Q: The starting design is a 68-residue minibinder against Protein yippee-like. How does it sit?

Target: MGVIFLEHIGGTRLFSCASCDTNLTNRGQLISTRFTGATGRAFLFNKVVNLNYSEVQDRVMLTGRHMVRDVSCKNCDAKLGWVYEFATDDNQRYKEGRVILERALVTESDGMGDNI

Starting design: MSEKLKKAIRKKIDEIIKKYGDEKMAKQFLRVVLENAEDYDSEDEKLAMIEDVFDSIVSDIDEELKNQ

Predicted complex (target, then binder):
């Protein structure tokens, strides 16, 4: 029987999977809120943990050629966003290795003991 | 909205409907693009957003087809 290894990223102001509440990242990893996916607003993060990755997809876009993978929750497999594997244009390279999570698919926690 | 943006949106809608046969996802594409366009300042940023939404929609369509 396999065991799912879930990592702990640490920090405060955590982001978790909206479906199963698995921790994914924190506010300190947030790079940009000016992205949009199929469900609406999306966030670009530097480091995200506890993800499964799809096969690489080659996308030719107005902003240049990109290679991406879809990402889903490691615990419940709910789709969460995508990761940029490669971008050809210099002004798009800041995205490489960084993960988009769609706002509607995650929840933000502001410290679990603060209101008790 | 500029004619360049309208043309880009129509092209993507046509592709979703004609290539993927998914009118519901074409409506979702349009709704999301229109709801989020005001968050972007330049025409180039709006076009990039349109491409991102389209790719995310197509990814959802492809994922659904694999699960059938």
């Amino acid at each position: 029987m396999g065991v799912i290894f879930l990592e702990h990223i640490g920090g405060t102001r955590l982001f978790s999977c909206a479906s199963c509440d698995t921790n994914l990242t924190n506010r300190g990893q947030l790079i940009s809120t000016r992205f949009t996916g199929a469900t609406g607003r999306a966030f670009l993060f530097n480091k995200v943990v506890n993800l499964n990755y799809s096969e690489v997809q080659d996308r030719v876009m107005l902003t240049g050629r990109h290679m991406v993978r879809d990402v889903s929750c490691k615990n419940c497999d709910a789709k969460l966003g995508w990761v940029y594997e490669f971008a050809t244009d210099d002004n798009q390279r800041y995205k490489e290795g960084r993960v988009i999570l769609e706002r509607a698919l995650v929840t933000e926690s502001d410290g679990m003991g603060d209101n008790i | 909205m500029s004619e360049k943006l309208k043309k880009a949106i129509r092209k993507k809608i046509d592709e979703i409907i004609k290539k993927y046969g998914d009118e519901k996802m074409a409506k979702q594409f349009l709704r999301v693009v229109l709801e989020n366009a005001e968050d972007y300042d330049s025409e180039d940023e709006k076009l990039a957003m349109i491409e991102d939404v389209f790719d995310s929609i197509v990814s959802d369509i492809d994922e659904e087809l694999k699960n059938q």

A: Binder helix 3 runs across the target, touching its R34 to A38 loop, L62, D70 and K79. Helix 2 and the following loop also meet the R34 to A38 stretch. All structures and effects here are computed by structure prediction, not measured.

Q: What does the binder mutation D52→G do?

A: It is predicted to be severely damaging. D52, in helix 3, only grazes target F35, T36 and Y84, yet the glycine design cannot be placed reliably. Glycine may loosen the helix or remove useful polarity.

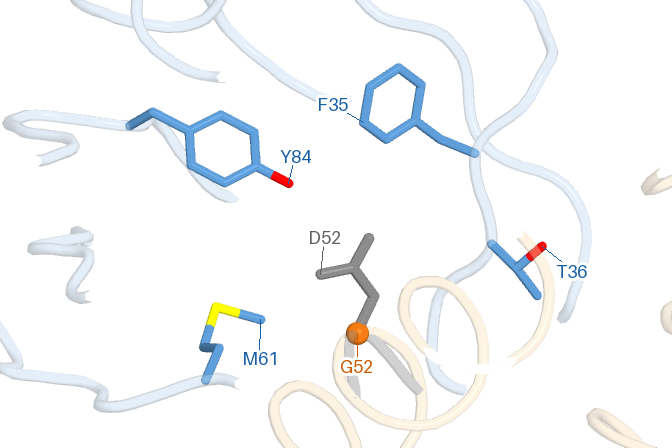
D52→G is laid onto the earlier pose near target F35, T36, M61 and Y84, with the old side chain gray, the new orange and target residues blue. These views use one predicted model apiece and draw its polar contacts as dashes; the description keeps to bonds found in a majority of the models.

Q: And Q28→I, in helix 2?

A: It comes out far behind in the prediction. Q28 hydrogen-bonds to the backbone of target A38. An isoleucine side chain cannot, which may be why no dependable arrangement emerges.

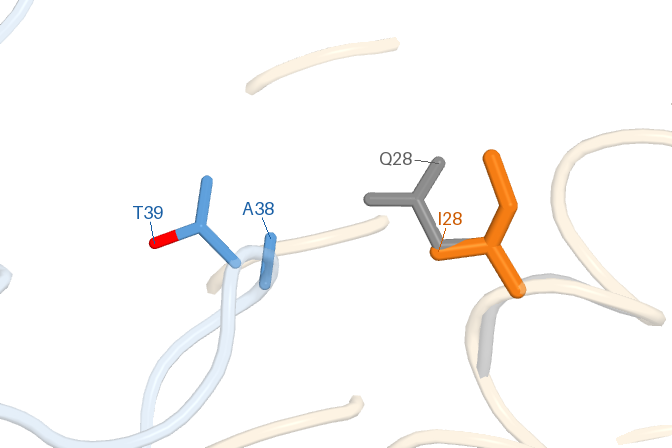
Q28→I is overlaid on the earlier pose beside target A38 and T39.

Q: What about V53→Y, in helix 3?

A: It is predicted to impair binding greatly. V53 rests against target T36, where a tyrosine ring probably lacks room, though the new design's placement is uncertain.

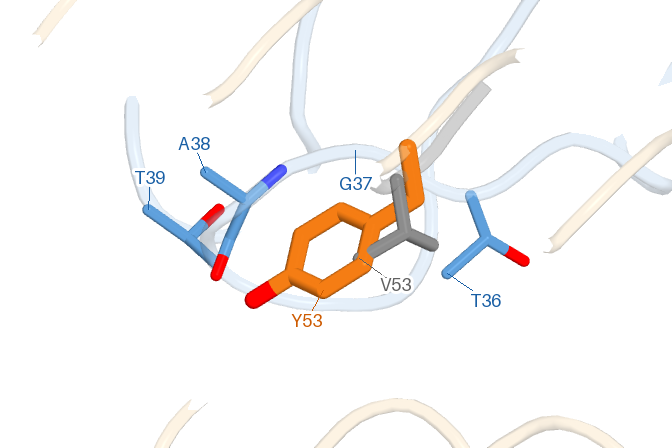
V53→Y is superimposed on the earlier pose along target T36 to T39.

Q: How does D55→Y fare, further along that helix?

A: It comes out far ahead in the prediction and becomes the running best. Aspartate hardly reaches target R59, whereas tyrosine lies against it and hydrogen-bonds to the target's V60 backbone. Binder E51 also gains contacts with target M61 and L62. Longer reach seems to matter more here than a negative charge.

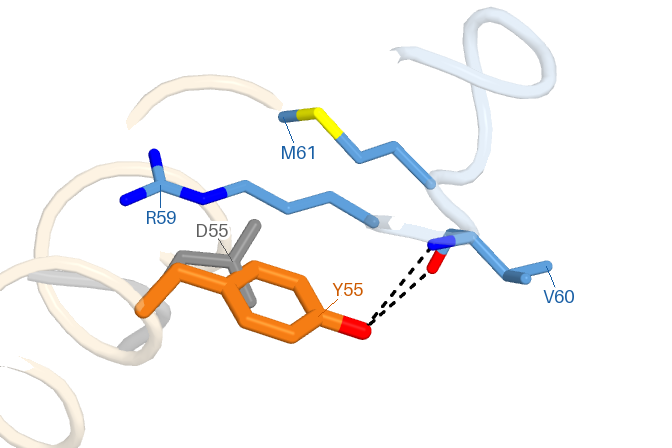
D55→Y is shown with target R59, V60 and M61.

Q: With Y55 in place, what does L47→F do?

A: It is predicted to be tolerated, with no real gain, so leucine stays. Both side chains lean on target L62 from helix 3, suggesting that either supplies enough hydrophobic surface.

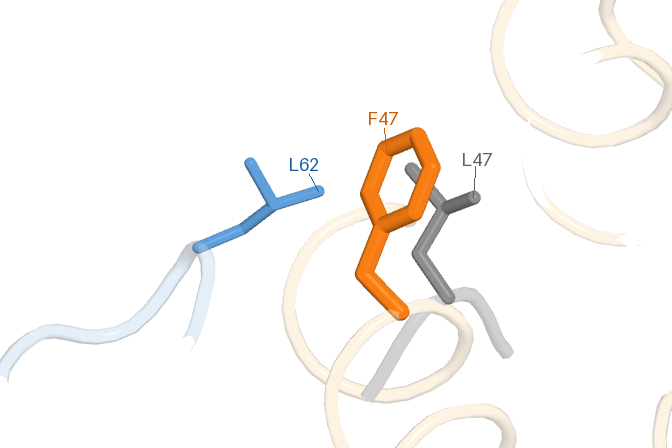
L47→F appears beside target L62.

Q: And D39→W together with Y55→L?

A: The pair is predicted to be highly damaging, leaving no trustworthy placement. D39, in helix 2, forms a salt bridge with target R41, which tryptophan cannot keep. Leucine lacks the hydroxyl that Y55 offers the target's V60 backbone. Either loss could be responsible.

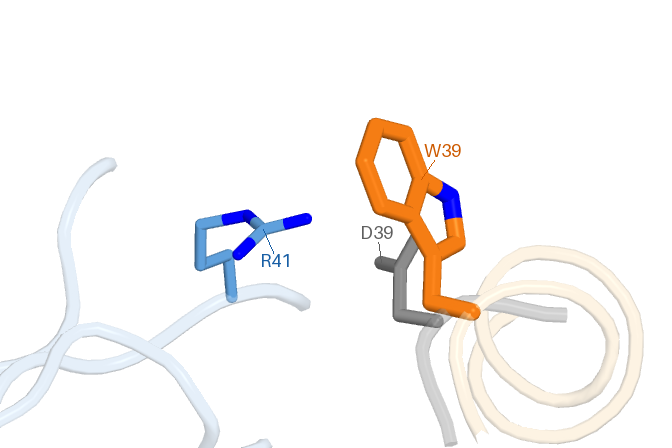
D39→W is laid onto the earlier pose near target R41.

Q: What about D52→K with S59→M, both in helix 3?

A: This design falls far behind in the prediction and has no reliable fit. Lysine reverses the charge near target W82 and Y84, while methionine removes the hydroxyl that bonds with target D70 and K79. Their effects cannot be separated.

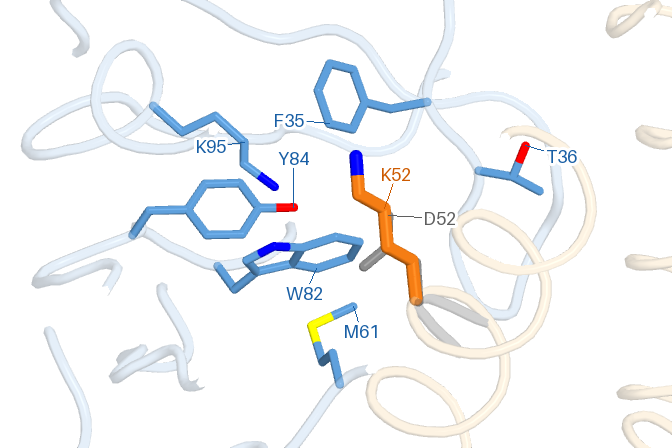
D52→K is overlaid on the earlier pose among target F35, T36, M61, W82, Y84 and K95.

Q: And M49→Y with D60→E, on the same helix?

A: Together they are predicted to impair binding severely. M49 sits against target T36, and D60 pairs with target K79. The ring might crowd the loop, or the longer acid might misalign the salt bridge, but the modelled complex is too uncertain to tell.

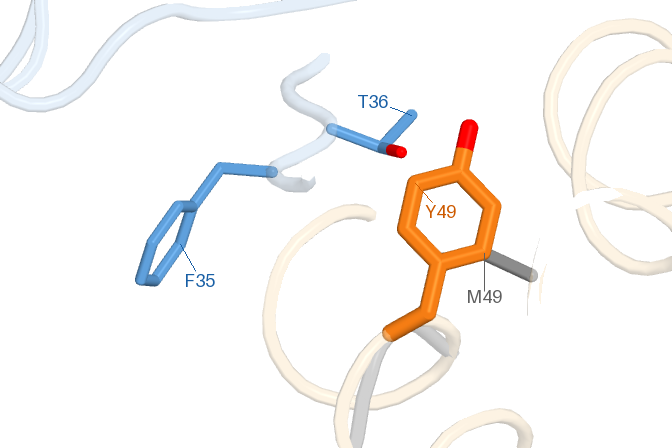
M49→Y is superimposed on the earlier pose by target F35 and T36.

Q: What does M49→R do alone?

A: It is predicted to be very damaging, with no convincing docked arrangement. Methionine's nonpolar contact with target T36 may be hard to replace, and arginine would bring positive charge near target R34. The running best still carries only D55→Y.

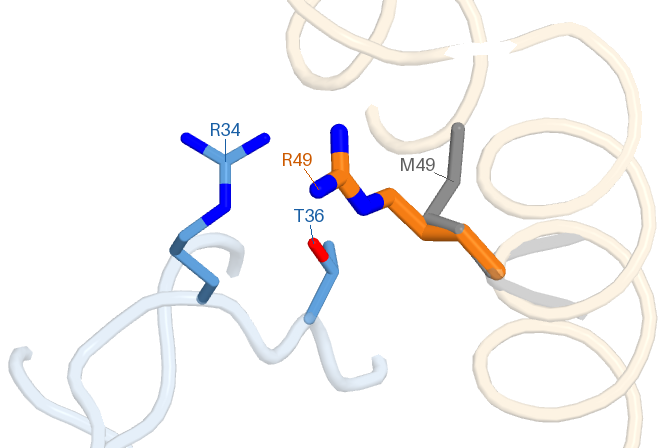
M49→R is laid onto the earlier pose near target R34 and T36.

Q: How about D44→Y with L47→I, early in helix 3?

A: The pair is predicted to be advantageous, and both join the running best. D44 has no lasting target contact, but Y44 settles against target T63, N91 and Q92 and hydrogen-bonds to D89 and Q92. I47 touches target L62 as leucine does. The new contacts suggest a role for tyrosine, although no design isolates it.

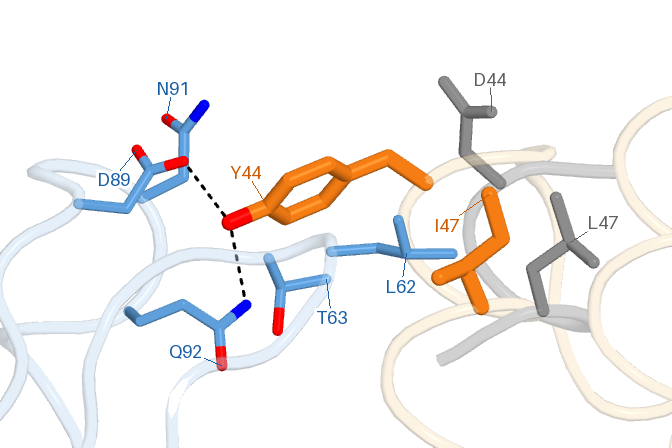
D44→Y and L47→I appear with target L62, T63, D89, N91 and Q92.

Q: What happens with Q28→W and Y55→Q?

A: That design comes out behind in the prediction. W28 keeps the hydrogen bond to the target's A38 backbone and also presses against that residue. Q55 retains contact with target R59 and adds M61. Elsewhere, binder E51 gains packing with target T63, but binder V53 loses target G37 and binder S59 loses its bond to target K79, suggesting a shifted fit.

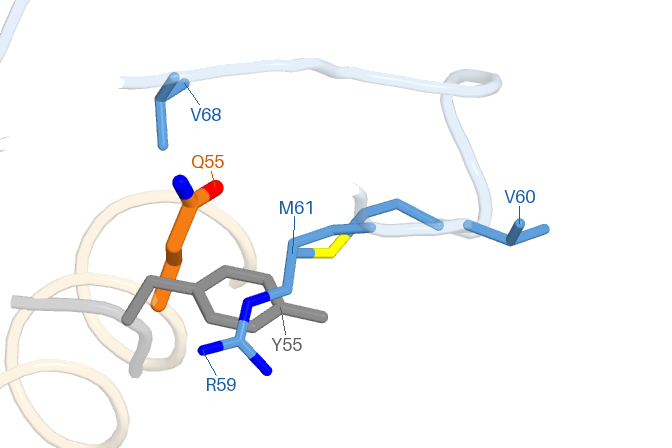
Y55→Q is shown with target R59, V60, M61 and V68.

Q: And Y55→Q by itself?

A: It comes out level in the prediction, so Y55 stays. Glutamine lies against target R59 as tyrosine does, touches V68, and hydrogen-bonds to Q57 and R59. This implicates Q28→W in the previous setback, perhaps through its bulk.

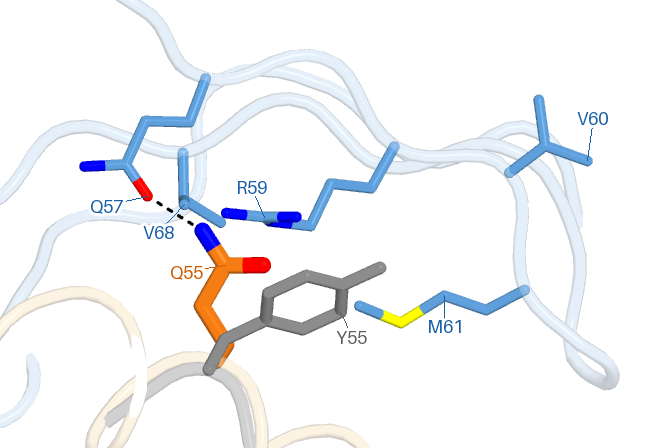
Y55→Q appears among target Q57, R59, V60, M61 and V68.

Q: What does E51→D do, midway along helix 3?

A: It is predicted to improve binding and enters the running best. Both acids touch target M61 and L62 and hydrogen-bond to T63 and the L62 and T63 backbone, so local contacts do not explain the gain. The shorter side chain may draw the partners closer: binder K12, D52 and Y55 gain contacts with target L62, K95 and D70 respectively, although binder V53 loses target G37.

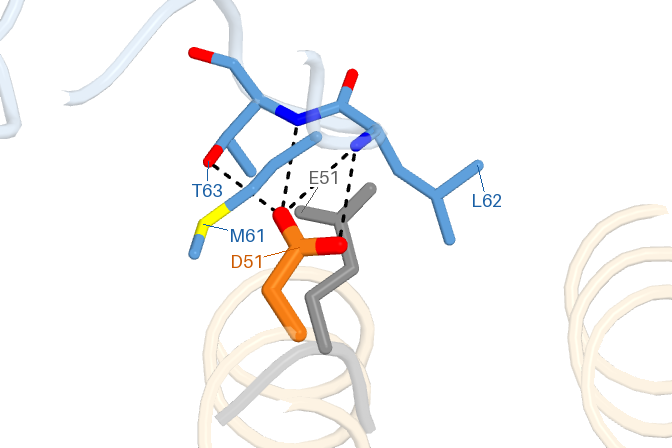
E51→D is shown against target M61, L62 and T63.

Q: And D51→Y?

A: This mutation is predicted to be damaging. Tyrosine contacts target V60 and M61 but gives up the hydrogen bonds to L62 and T63. Binder Y44 also loses its packing against target N91 and Q92. That target loop appears to prefer a compact hydrogen-bond acceptor.

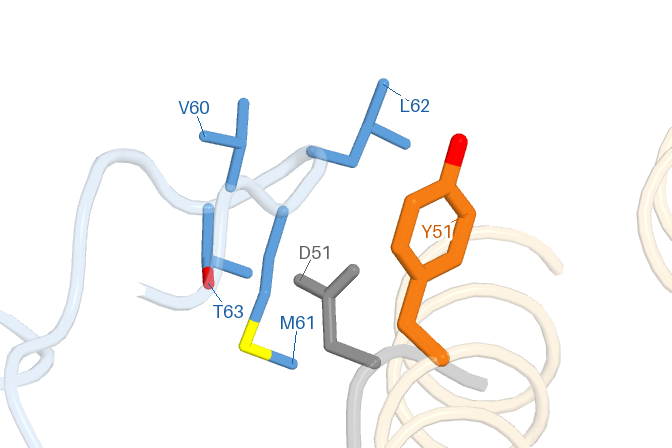
D51→Y appears along target V60 to T63.

Q: What about K12→M, in helix 1?

A: It is predicted to be tolerated, without benefit, and K12 remains. Lysine rests on target L62 while methionine only brushes it, so this contact probably contributes little.

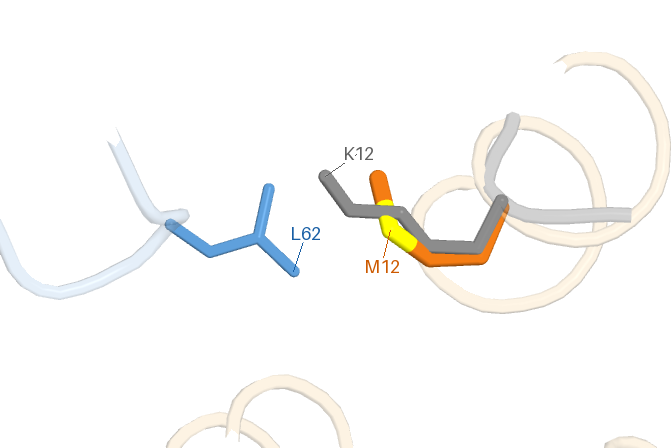
K12→M is shown near target L62.

Q: And A48→G, in helix 3?

A: The prediction puts it about even with the running best, which keeps alanine. A48 skims target T63 and Q92, and glycine skims only T63. The methyl group seems dispensable.

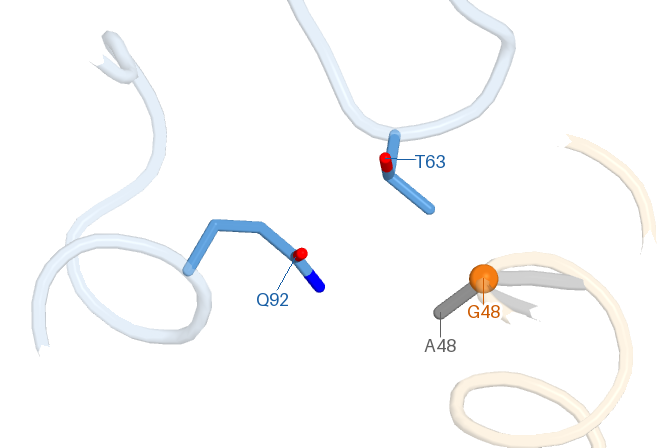
A48→G appears beside target T63 and Q92.

Q: Which design is best overall?

A: The one carrying D44→Y, L47→I, E51→D and D55→Y, which comes out far ahead of the start in the prediction and has a confidently modelled interface.

Its sequence is: MSEKLKKAIRKKIDEIIKKYGDEKMAKQFLRVVLENAEDYDSEYEKIAMIDDVFYSIVSDIDEELKNQ

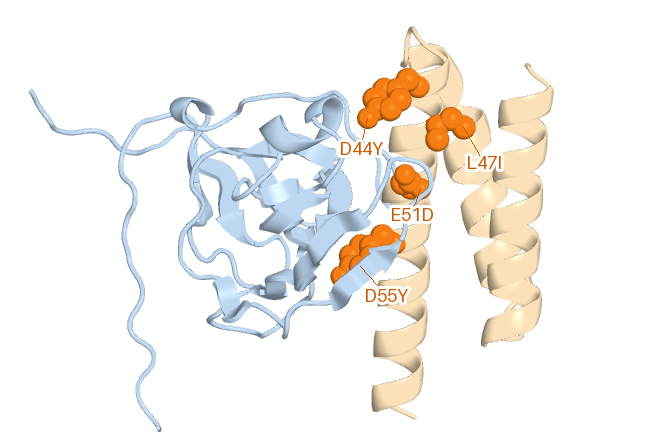
The final complex shows the target in pale blue and the binder in pale orange, with side chains that differ from the start as orange spheres.

Q: What does this target want from a binder?

A: The predictions favor a helix 3 with tyrosine or glutamine at position 55, reaching target R59, and aspartate at 51, bonding to the target's L62 and T63 backbone. They also favor Y44, facing target D89 and Q92, in combination with I47. Position 47 accepts several hydrophobic side chains, and 12 and 48 appear permissive.

Along the target's T36 to A38 stretch, they favor keeping binder Q28, M49 and V53, and avoiding isoleucine or tryptophan at 28, arginine at 49 and tyrosine at 53. Binder D52, which ends up paired with target K95, is strongly preferred to glycine. Keeping binder D39, S59 and D60 as polar partners for target R41, D70 and K79 also fits the predictions, though that evidence comes only from paired mutations.